A phenylalanine lies on an exposed strand of the target, ringed by polar and charged neighbours. The protein is YafY from Devosia sp. YR412, a predicted DNA-binding transcriptional regulator, and its partner here is a 74-residue minibinder. Every structure and binding outcome below comes from a prediction model, and none has been measured in an assay.

Target sequence: MIRSQRLMELLQLLRAYSQPVSARELGRRLGVSYRTIYRDIETLMETGVDIRGEQGVGYVLEDDGRIPPLRFTEAEEEALFFGLQVAAARCDPMLREAALHAAAKLRASIRTPSSQRRGPQRGKTVFGTVTPTNWTPMMNVVRAAMSAQAKLLVDYRSSEGTFSARTVWPLGLSMSDENLQVIVWCEQADDFRHLRADGLEDVRALQETFPGDRDQLFSEWSIRANMPDTLRSSAYPPDLN

Starting binder: RKKKKMKFIFYLADGERAEIKPNANSEEDYEEFLRELAEILAEAIRQGLSPEDIADLARSLQTAARVFREILNQ

Structure prediction before any mutation:
Amino acid sequence: MIRSQRLMELLQLLRAYSQPVSARELGRRLGVSYRTIYRDIETLMETGVDIRGEQGVGYVLEDDGRIPPLRFTEAEEEALFFGLQVAAARCDPMLREAALHAAAKLRASIRTPSSQRRGPQRGKTVFGTVTPTNWTPMMNVVRAAMSAQAKLLVDYRSSEGTFSARTVWPLGLSMSDENLQVIVWCEQADDFRHLRADGLEDVRALQETFPGDRDQLFSEWSIRANMPDTLRSSAYPPDLN
Amino acid sequence: RKKKKMKFIFYLADGERAEIKPNANSEEDYEEFLRELAEILAEAIRQGLSPEDIADLARSLQTAARVFREILNQ
């Protein structure tokens, strides 16, 4: 069993227990020595997995139905808070509030036992020179439709200036190249599309719901969008927004 | 002094595509555009689209007219 596969199986085992489990038991289940388990636990903790315990006591994954506390490097913390600041400044009010709440949760999860702990405002505010883009009223309709799995009629203007009235299934939101986009399945294109929020001229929810599961469709889109570099270049052309 | 090419695309019964490629240089172009939008609506009525579909199309046609006016004023 290769190490990366073993680490994933170890994590799955830890998720199955609600009480501390010894390294010897974990090793027995995975077919490795308990010393290998100690190293694997250390590796998972270094990647930000919140595992409580120590040698001789046992290990438990802190998972009360929420994501366990992650460990980030200093640079990763800066990048996350920077990204949340961008979201708070440039996205619709609903995403702005979500970004503020996420930042608060992240800030609270970073313990401050040391005066050297760095916060999210470790430097100049990124947005001192740029006015945030306000969300449009149409985004409330989009979010409600996503929640209800309702189809949308959209009047959309592409970056190339083409206006089209389309029937779409709103799957999720994404930030790409400083622009908020709605990820949709477009009935007329019979394919996924990325609709820039600033290209939406009008949006209307239909009573008809779209088939399938929104989360599964979004996951399907995300897999296609995140294909490995070796597979995606010439065989997966850029979206034509 | 020709502006970027514009296309306006609408869908009628059974996914039939209606397309307008207008000039956007003058008030006369706007008036011609409105006539083309009206013809799209008339065709949707002739095809027997439901009252709900006609209302939805009409709203999209109104949005298109507003967008054309915005481009004309640039």

That phenylalanine is F163. The binder's first strand runs alongside it, while its second helix lies across F163 and the nearby D155, R157, E201, D202 and R204. Residues numbered above 150 belong to the target, and all others to the binder. Each design is made from, and compared with, the template, meaning the best binder so far.

## Design 1

What happens when the starting binder takes F8A, S60Y and E70Q?

Prediction: Affinity falls sharply, and the model cannot place the binder with confidence. In the template, F8 rests against F163, and S60 hydrogen-bonds to D155 and R204. Alanine removes a ring, while tyrosine may crowd the serine's space. Either could outweigh any relief from neutralising E70, which sits near the negative E201.

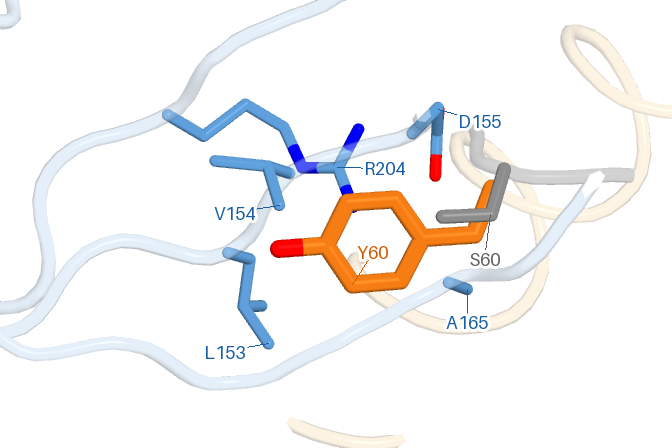
S60Y overlaid on the template's pose near L153, D155 and R204, with the old side chain gray, the new one orange and target residues blue. Throughout, dashed lines are the polar contacts of just the one model drawn; the description keeps to bonds found in a majority of the models.

## Design 2

How does the binder fare with K5R, I9N and R66D?

Prediction: It is far less likely to bind, and no reliable pose emerges. Loop residue K5 only grazes E160, but I9 lies against T162 and S164, and its backbone pairs with F163 and A165. Asparagine suits a strand less well. R66D also turns a salt-bridge partner of E201 into a like charge, so there are two plausible causes.

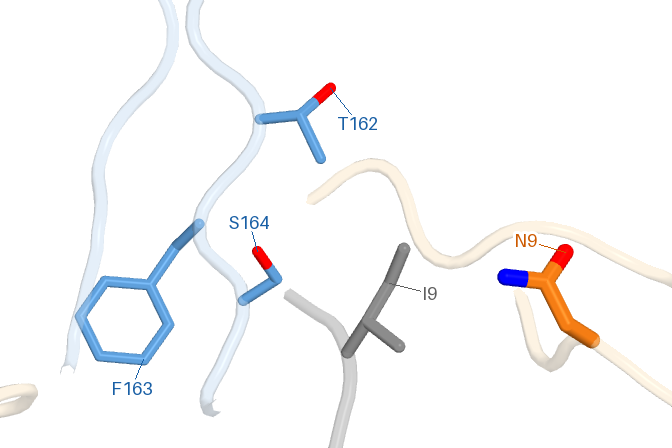
I9N overlaid on the template's pose beside T162, F163 and S164.

## Design 3

What do K7Y, I9F and R59M do together?

Prediction: Affinity drops steeply, leaving the placement uncertain. K7 and I9 both touch T162 and pair with the target's backbone, where two new rings may fit poorly. On the helix, methionine cannot reproduce the salt bridge from R59 to D202. The effects cannot be separated.

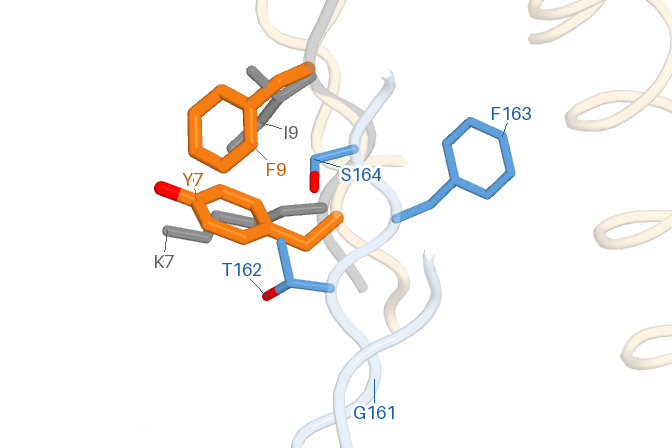
I9F and K7Y overlaid on the template's pose along G161 to S164.

## Design 4

Where do K7I, D56Q and A64P take the binder?

Prediction: Binding becomes much less likely, with no trustworthy pose. K7 originally touches T162, D56 touches L153, and A64 sits against F163. Proline is the natural suspect, since it lacks the backbone hydrogen a helix needs and could distort this one just where it meets F163.

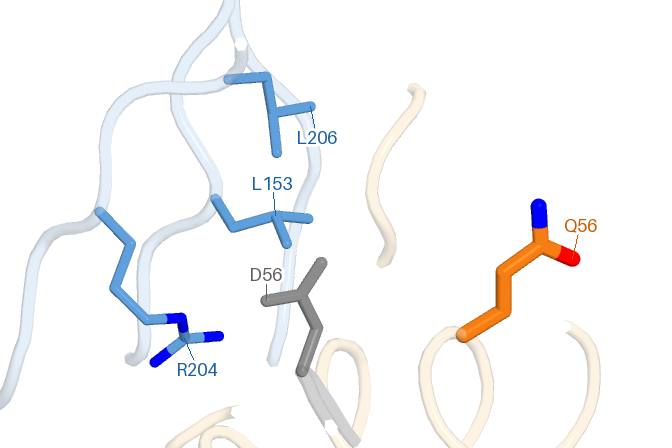
D56Q overlaid on the template's pose near L153, R204 and L206.

## Design 5

What follows from K7T, F10L and S60N?

Prediction: Affinity falls a long way, and the model settles on no clear complex. Threonine generally suits a strand position such as 7. Leucine, however, removes the F10 ring from beside F163, and asparagine may not match the geometry of serine's bonds to D155 and R204.

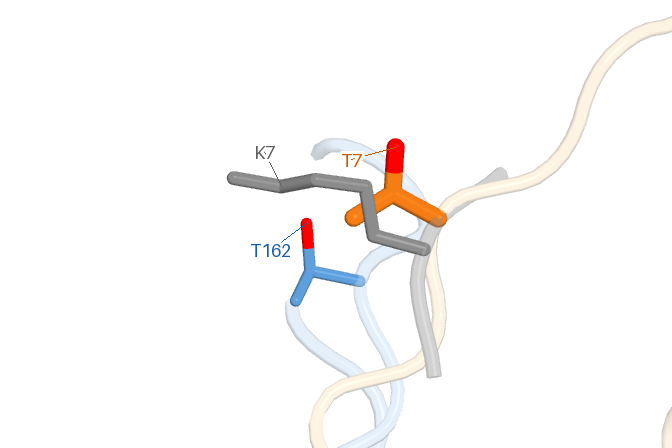
K7T overlaid on the template's pose beside T162.

## Design 6

What does D56N do alone?

Prediction: Affinity rises, and this design becomes the template. N56 keeps the helix's contact with L153, and its backbone gains a hydrogen bond to R204. Asparagine is nearly the shape of aspartate but uncharged, which may let the helix settle more favourably beside the hydrophobic leucine.

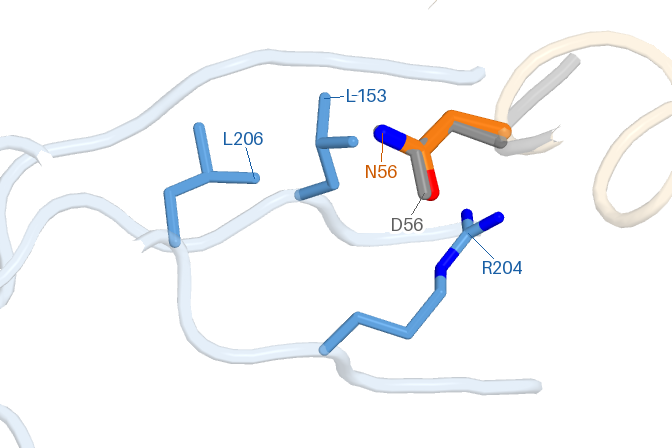
D56N with L153, R204 and L206.

## Design 7

How does the template respond to F10I, R59K and V67F?

Prediction: By the model, it is far less likely to bind. I10 still touches F163 and adds A165, while Y11 gains backbone pairing with A165 and contact with R166. On the helix, K59 stays against R204 but loses the D202 salt bridge. F67 keeps R157 and F163, yet both it and E70 lose their proximity to E201. The larger ring may displace the helix, and the added strand contacts evidently do not compensate for what is lost.

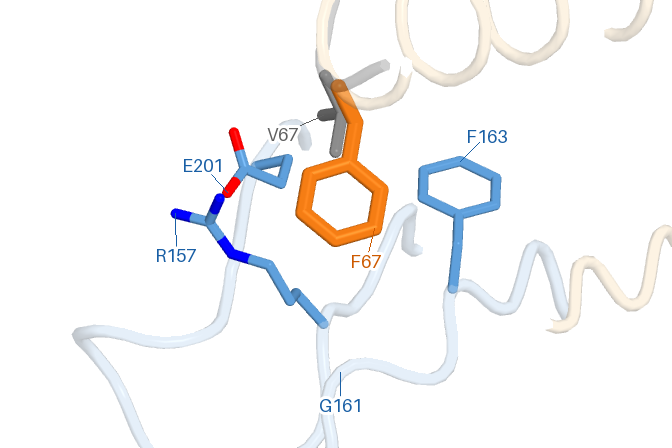
V67F with R157, G161, F163 and E201.

## Design 8

What comes of Y11R, R59Q and S60E?

Prediction: Affinity falls heavily, and the pose is unresolved. The edits replace the Y11 ring that rests on Q188 and remove the charge that R59 offers D202. They also put an acid where S60 bonds to D155, which probably invites repulsion.

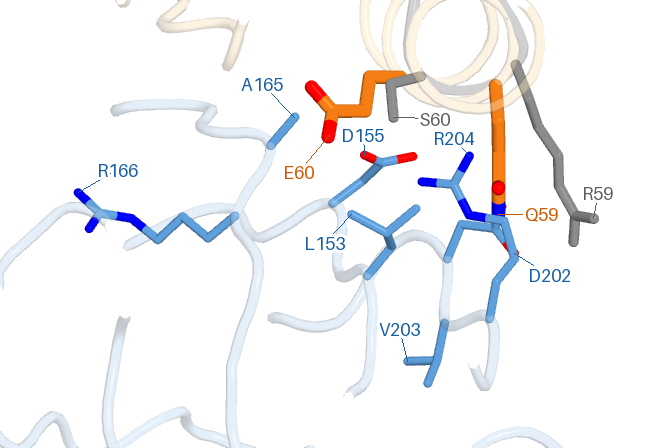
R59Q and S60E overlaid on the template's pose near D155, D202 and R204.

## Design 9

What is the effect of K7R, F8M and R59A?

Prediction: The binder is much less likely to bind and has no dependable placement. Arginine preserves the charge beside T162, but methionine replaces a flat ring against F163 with a flexible chain. Alanine is too short to keep R59's contacts with D202 and R204. Either loss could matter.

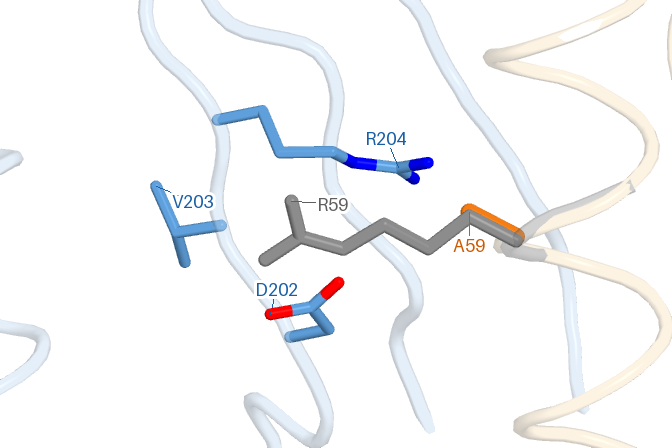
R59A overlaid on the template's pose near D202, V203 and R204.

## Design 10

How do K7E, L12Y and R59H play out?

Prediction: There is a large fall in affinity, with no convincing pose. K7E reverses the charge beside T162, and R59H shortens the side chain that reaches D202. L12 has no lasting target contact, so any harm from tyrosine might act through the binder's own fold.

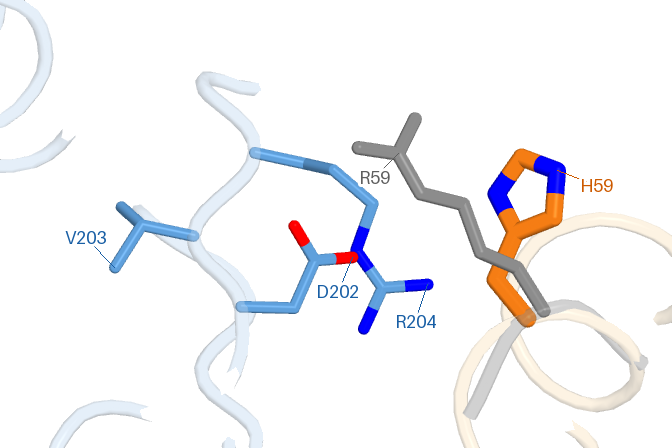
R59H overlaid on the template's pose near D202, V203 and R204.

## Design 11

What if R59H comes with R1S and Y11H?

Prediction: Affinity falls, though less severely. H59 stays against R204 and makes a hydrogen bond to D202 in place of the salt bridge. H11 still touches Q188, and position 1 remains away from the target. Weaker pairing or a smaller ring may account for the drop. Histidine at 59 is at least compatible with a defined pose.

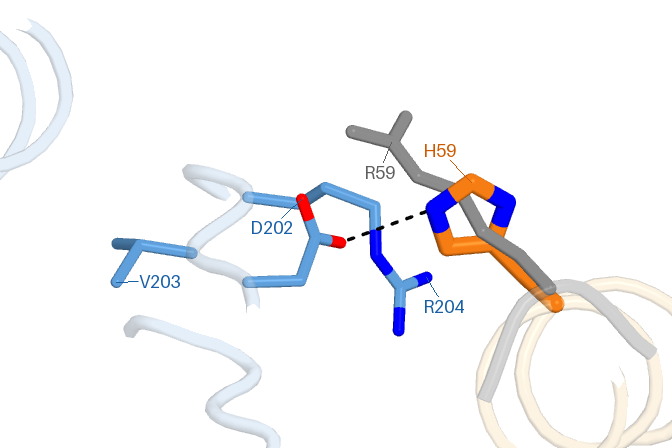
R59H with D202, V203 and R204.

## Design 12

What does F10M do by itself?

Prediction: Binding is far less likely. M10 keeps contact with F163 and adds A165, Y11 reaches R166, and E70 forms a salt bridge with R157. These gains do not explain the fall, but the single edit pins it on position 10. A rigid aromatic ring probably supports the packing around F163 in a way that methionine, isoleucine and leucine cannot.

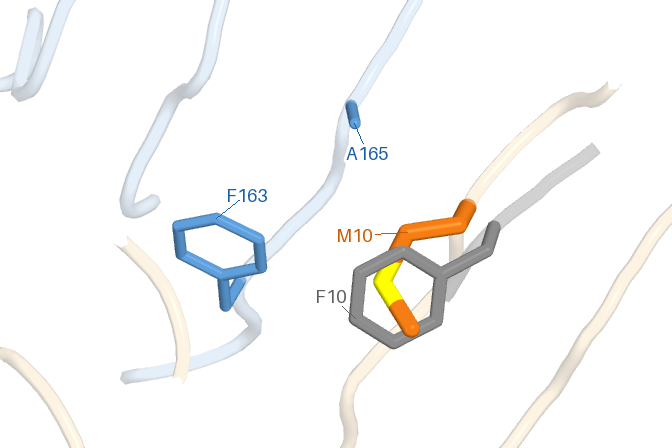
F10M with F163 and A165.

## Design 13

What does reversing a charge with E70K achieve?

Prediction: Affinity is about the same, so the template stays. K70 turns an unfavourable approach to E201 into a salt bridge, but R66 loses its own bridge to that residue. The two bases appear to compete for one acid.

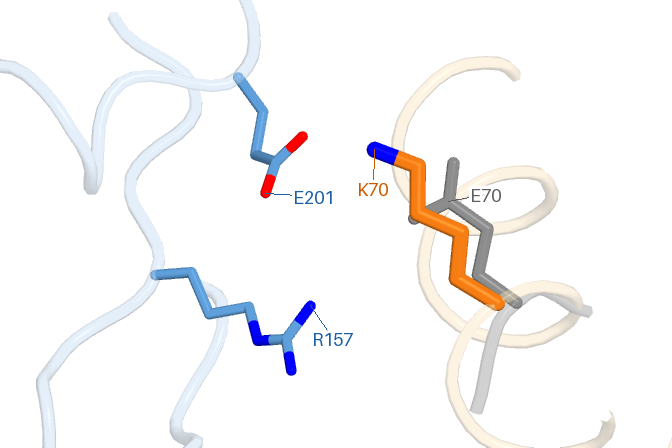
E70K with R157 and E201.

## Design 14

How much does K7Q matter?

Prediction: Affinity barely moves, and the edit is not kept. Glutamine, like lysine, lies against T162 and pairs with F163 through its backbone. Neither contact requires a positive charge, which likely explains the tolerance.

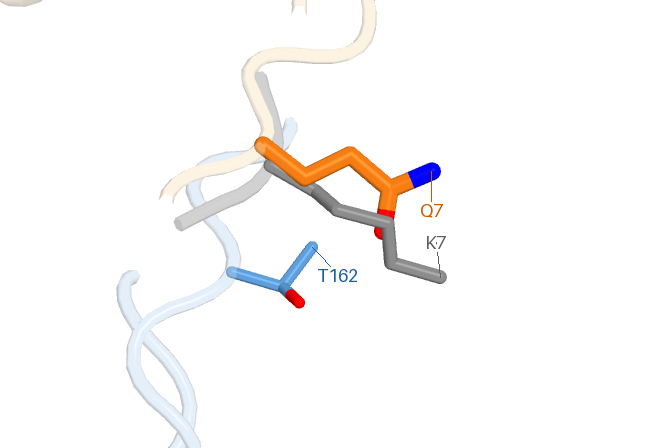
K7Q beside T162.

## Design 15

What results from combining K7R, I9Y and F10M?

Prediction: Affinity plunges, and the model finds no firm pose. All three positions lie on the strand that pairs with F163. F10M is already costly alone, and tyrosine may add crowding where I9 meets T162 and S164. The mild K7R edit cannot be judged in this company.

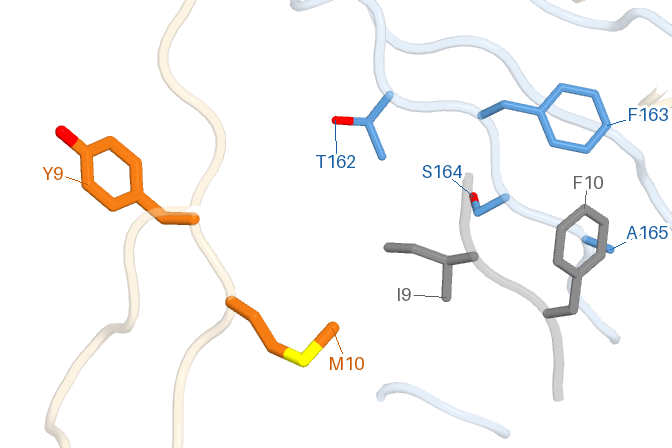
I9Y and F10M overlaid on the template's pose along T162 to A165.

## Design 16

What happens with K7E, L41E and L61M?

Prediction: The binder is more likely to bind, and all three edits enter the template. E7 keeps the T162 contact and the backbone bond to F163. Position 41 in the first helix and position 61 in the second make no steady target contact before or after. Elsewhere, E70 gains a salt bridge with R157. Repacking within the binder may adjust the helix, but no single edit can take the credit.

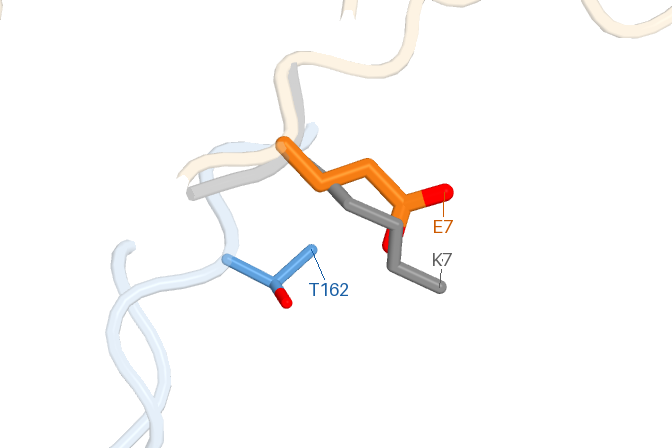
K7E beside T162.

## Design 17

Where do K5N, E7S and R59K leave the binder?

Prediction: Affinity is essentially unchanged, and the template stands. N5 gives up a glancing contact with E160, while S7 keeps the strand contacts. K59 stays against R204 without bridging to D202, and the bridge from E70 to R157 also disappears. Neither bridge seems indispensable here.

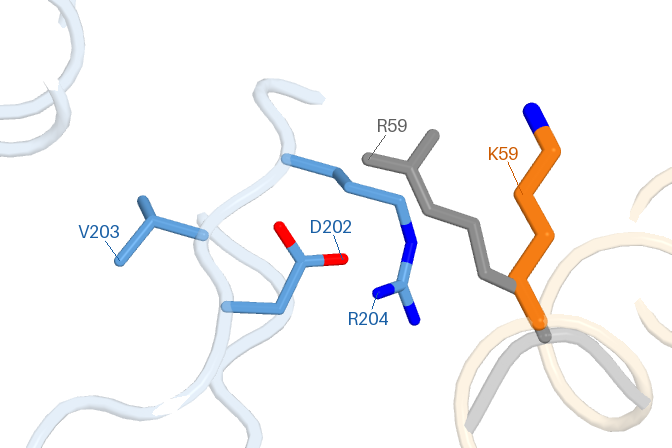
R59K with D202, V203 and R204.

## What the target wants

The best design overall is design 16, which carries K7E, L41E, D56N and L61M. Its predicted affinity is far above that of the starting binder, and its modelled interface is confident.

Final binder: RKKKKMEFIFYLADGERAEIKPNANSEEDYEEFLRELAEIEAEAIRQGLSPEDIANLARSMQTAARVFREILNQ

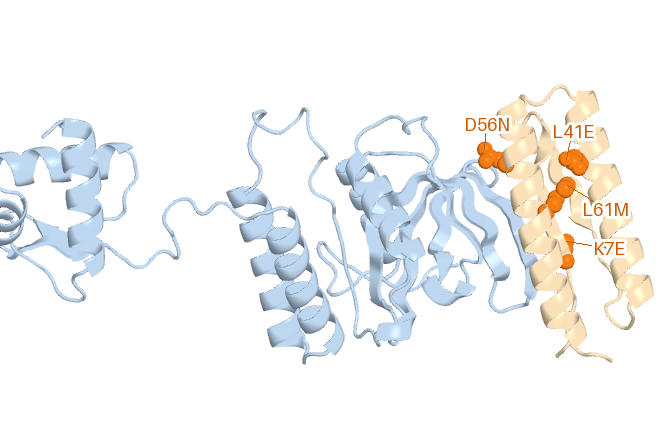
The final complex, with the target pale blue, the binder pale orange and side chains that differ from the start as orange spheres.

The predictions favor a binder that pairs a strand with the target's backbone at F163 and A165 and encloses the F163 ring with F8, F10, T63, A64 and V67. Phenylalanine at 10 has the clearest support. I9 and the aromatic F8 and Y11 are worth keeping, although they are only ever changed alongside other residues. Position 7 accepts several polar side chains, charged or neutral.

On the helix, the predictions favor neutral asparagine at 56 beside L153. The best design keeps small hydroxyl side chains at 60 and 63 for D155, and arginine at 66 for E201. Arginine at 59 reaches D202, though lysine can serve in some settings, and position 70 tolerates either charge.

The predictions argue against giving up the ring at 10 and, less directly, against bulk at 9, 60 or 67, proline at 64, and acids at 60 or 66. Extra contacts alone do not ensure higher predicted affinity, and the fit around F163 appears to matter more.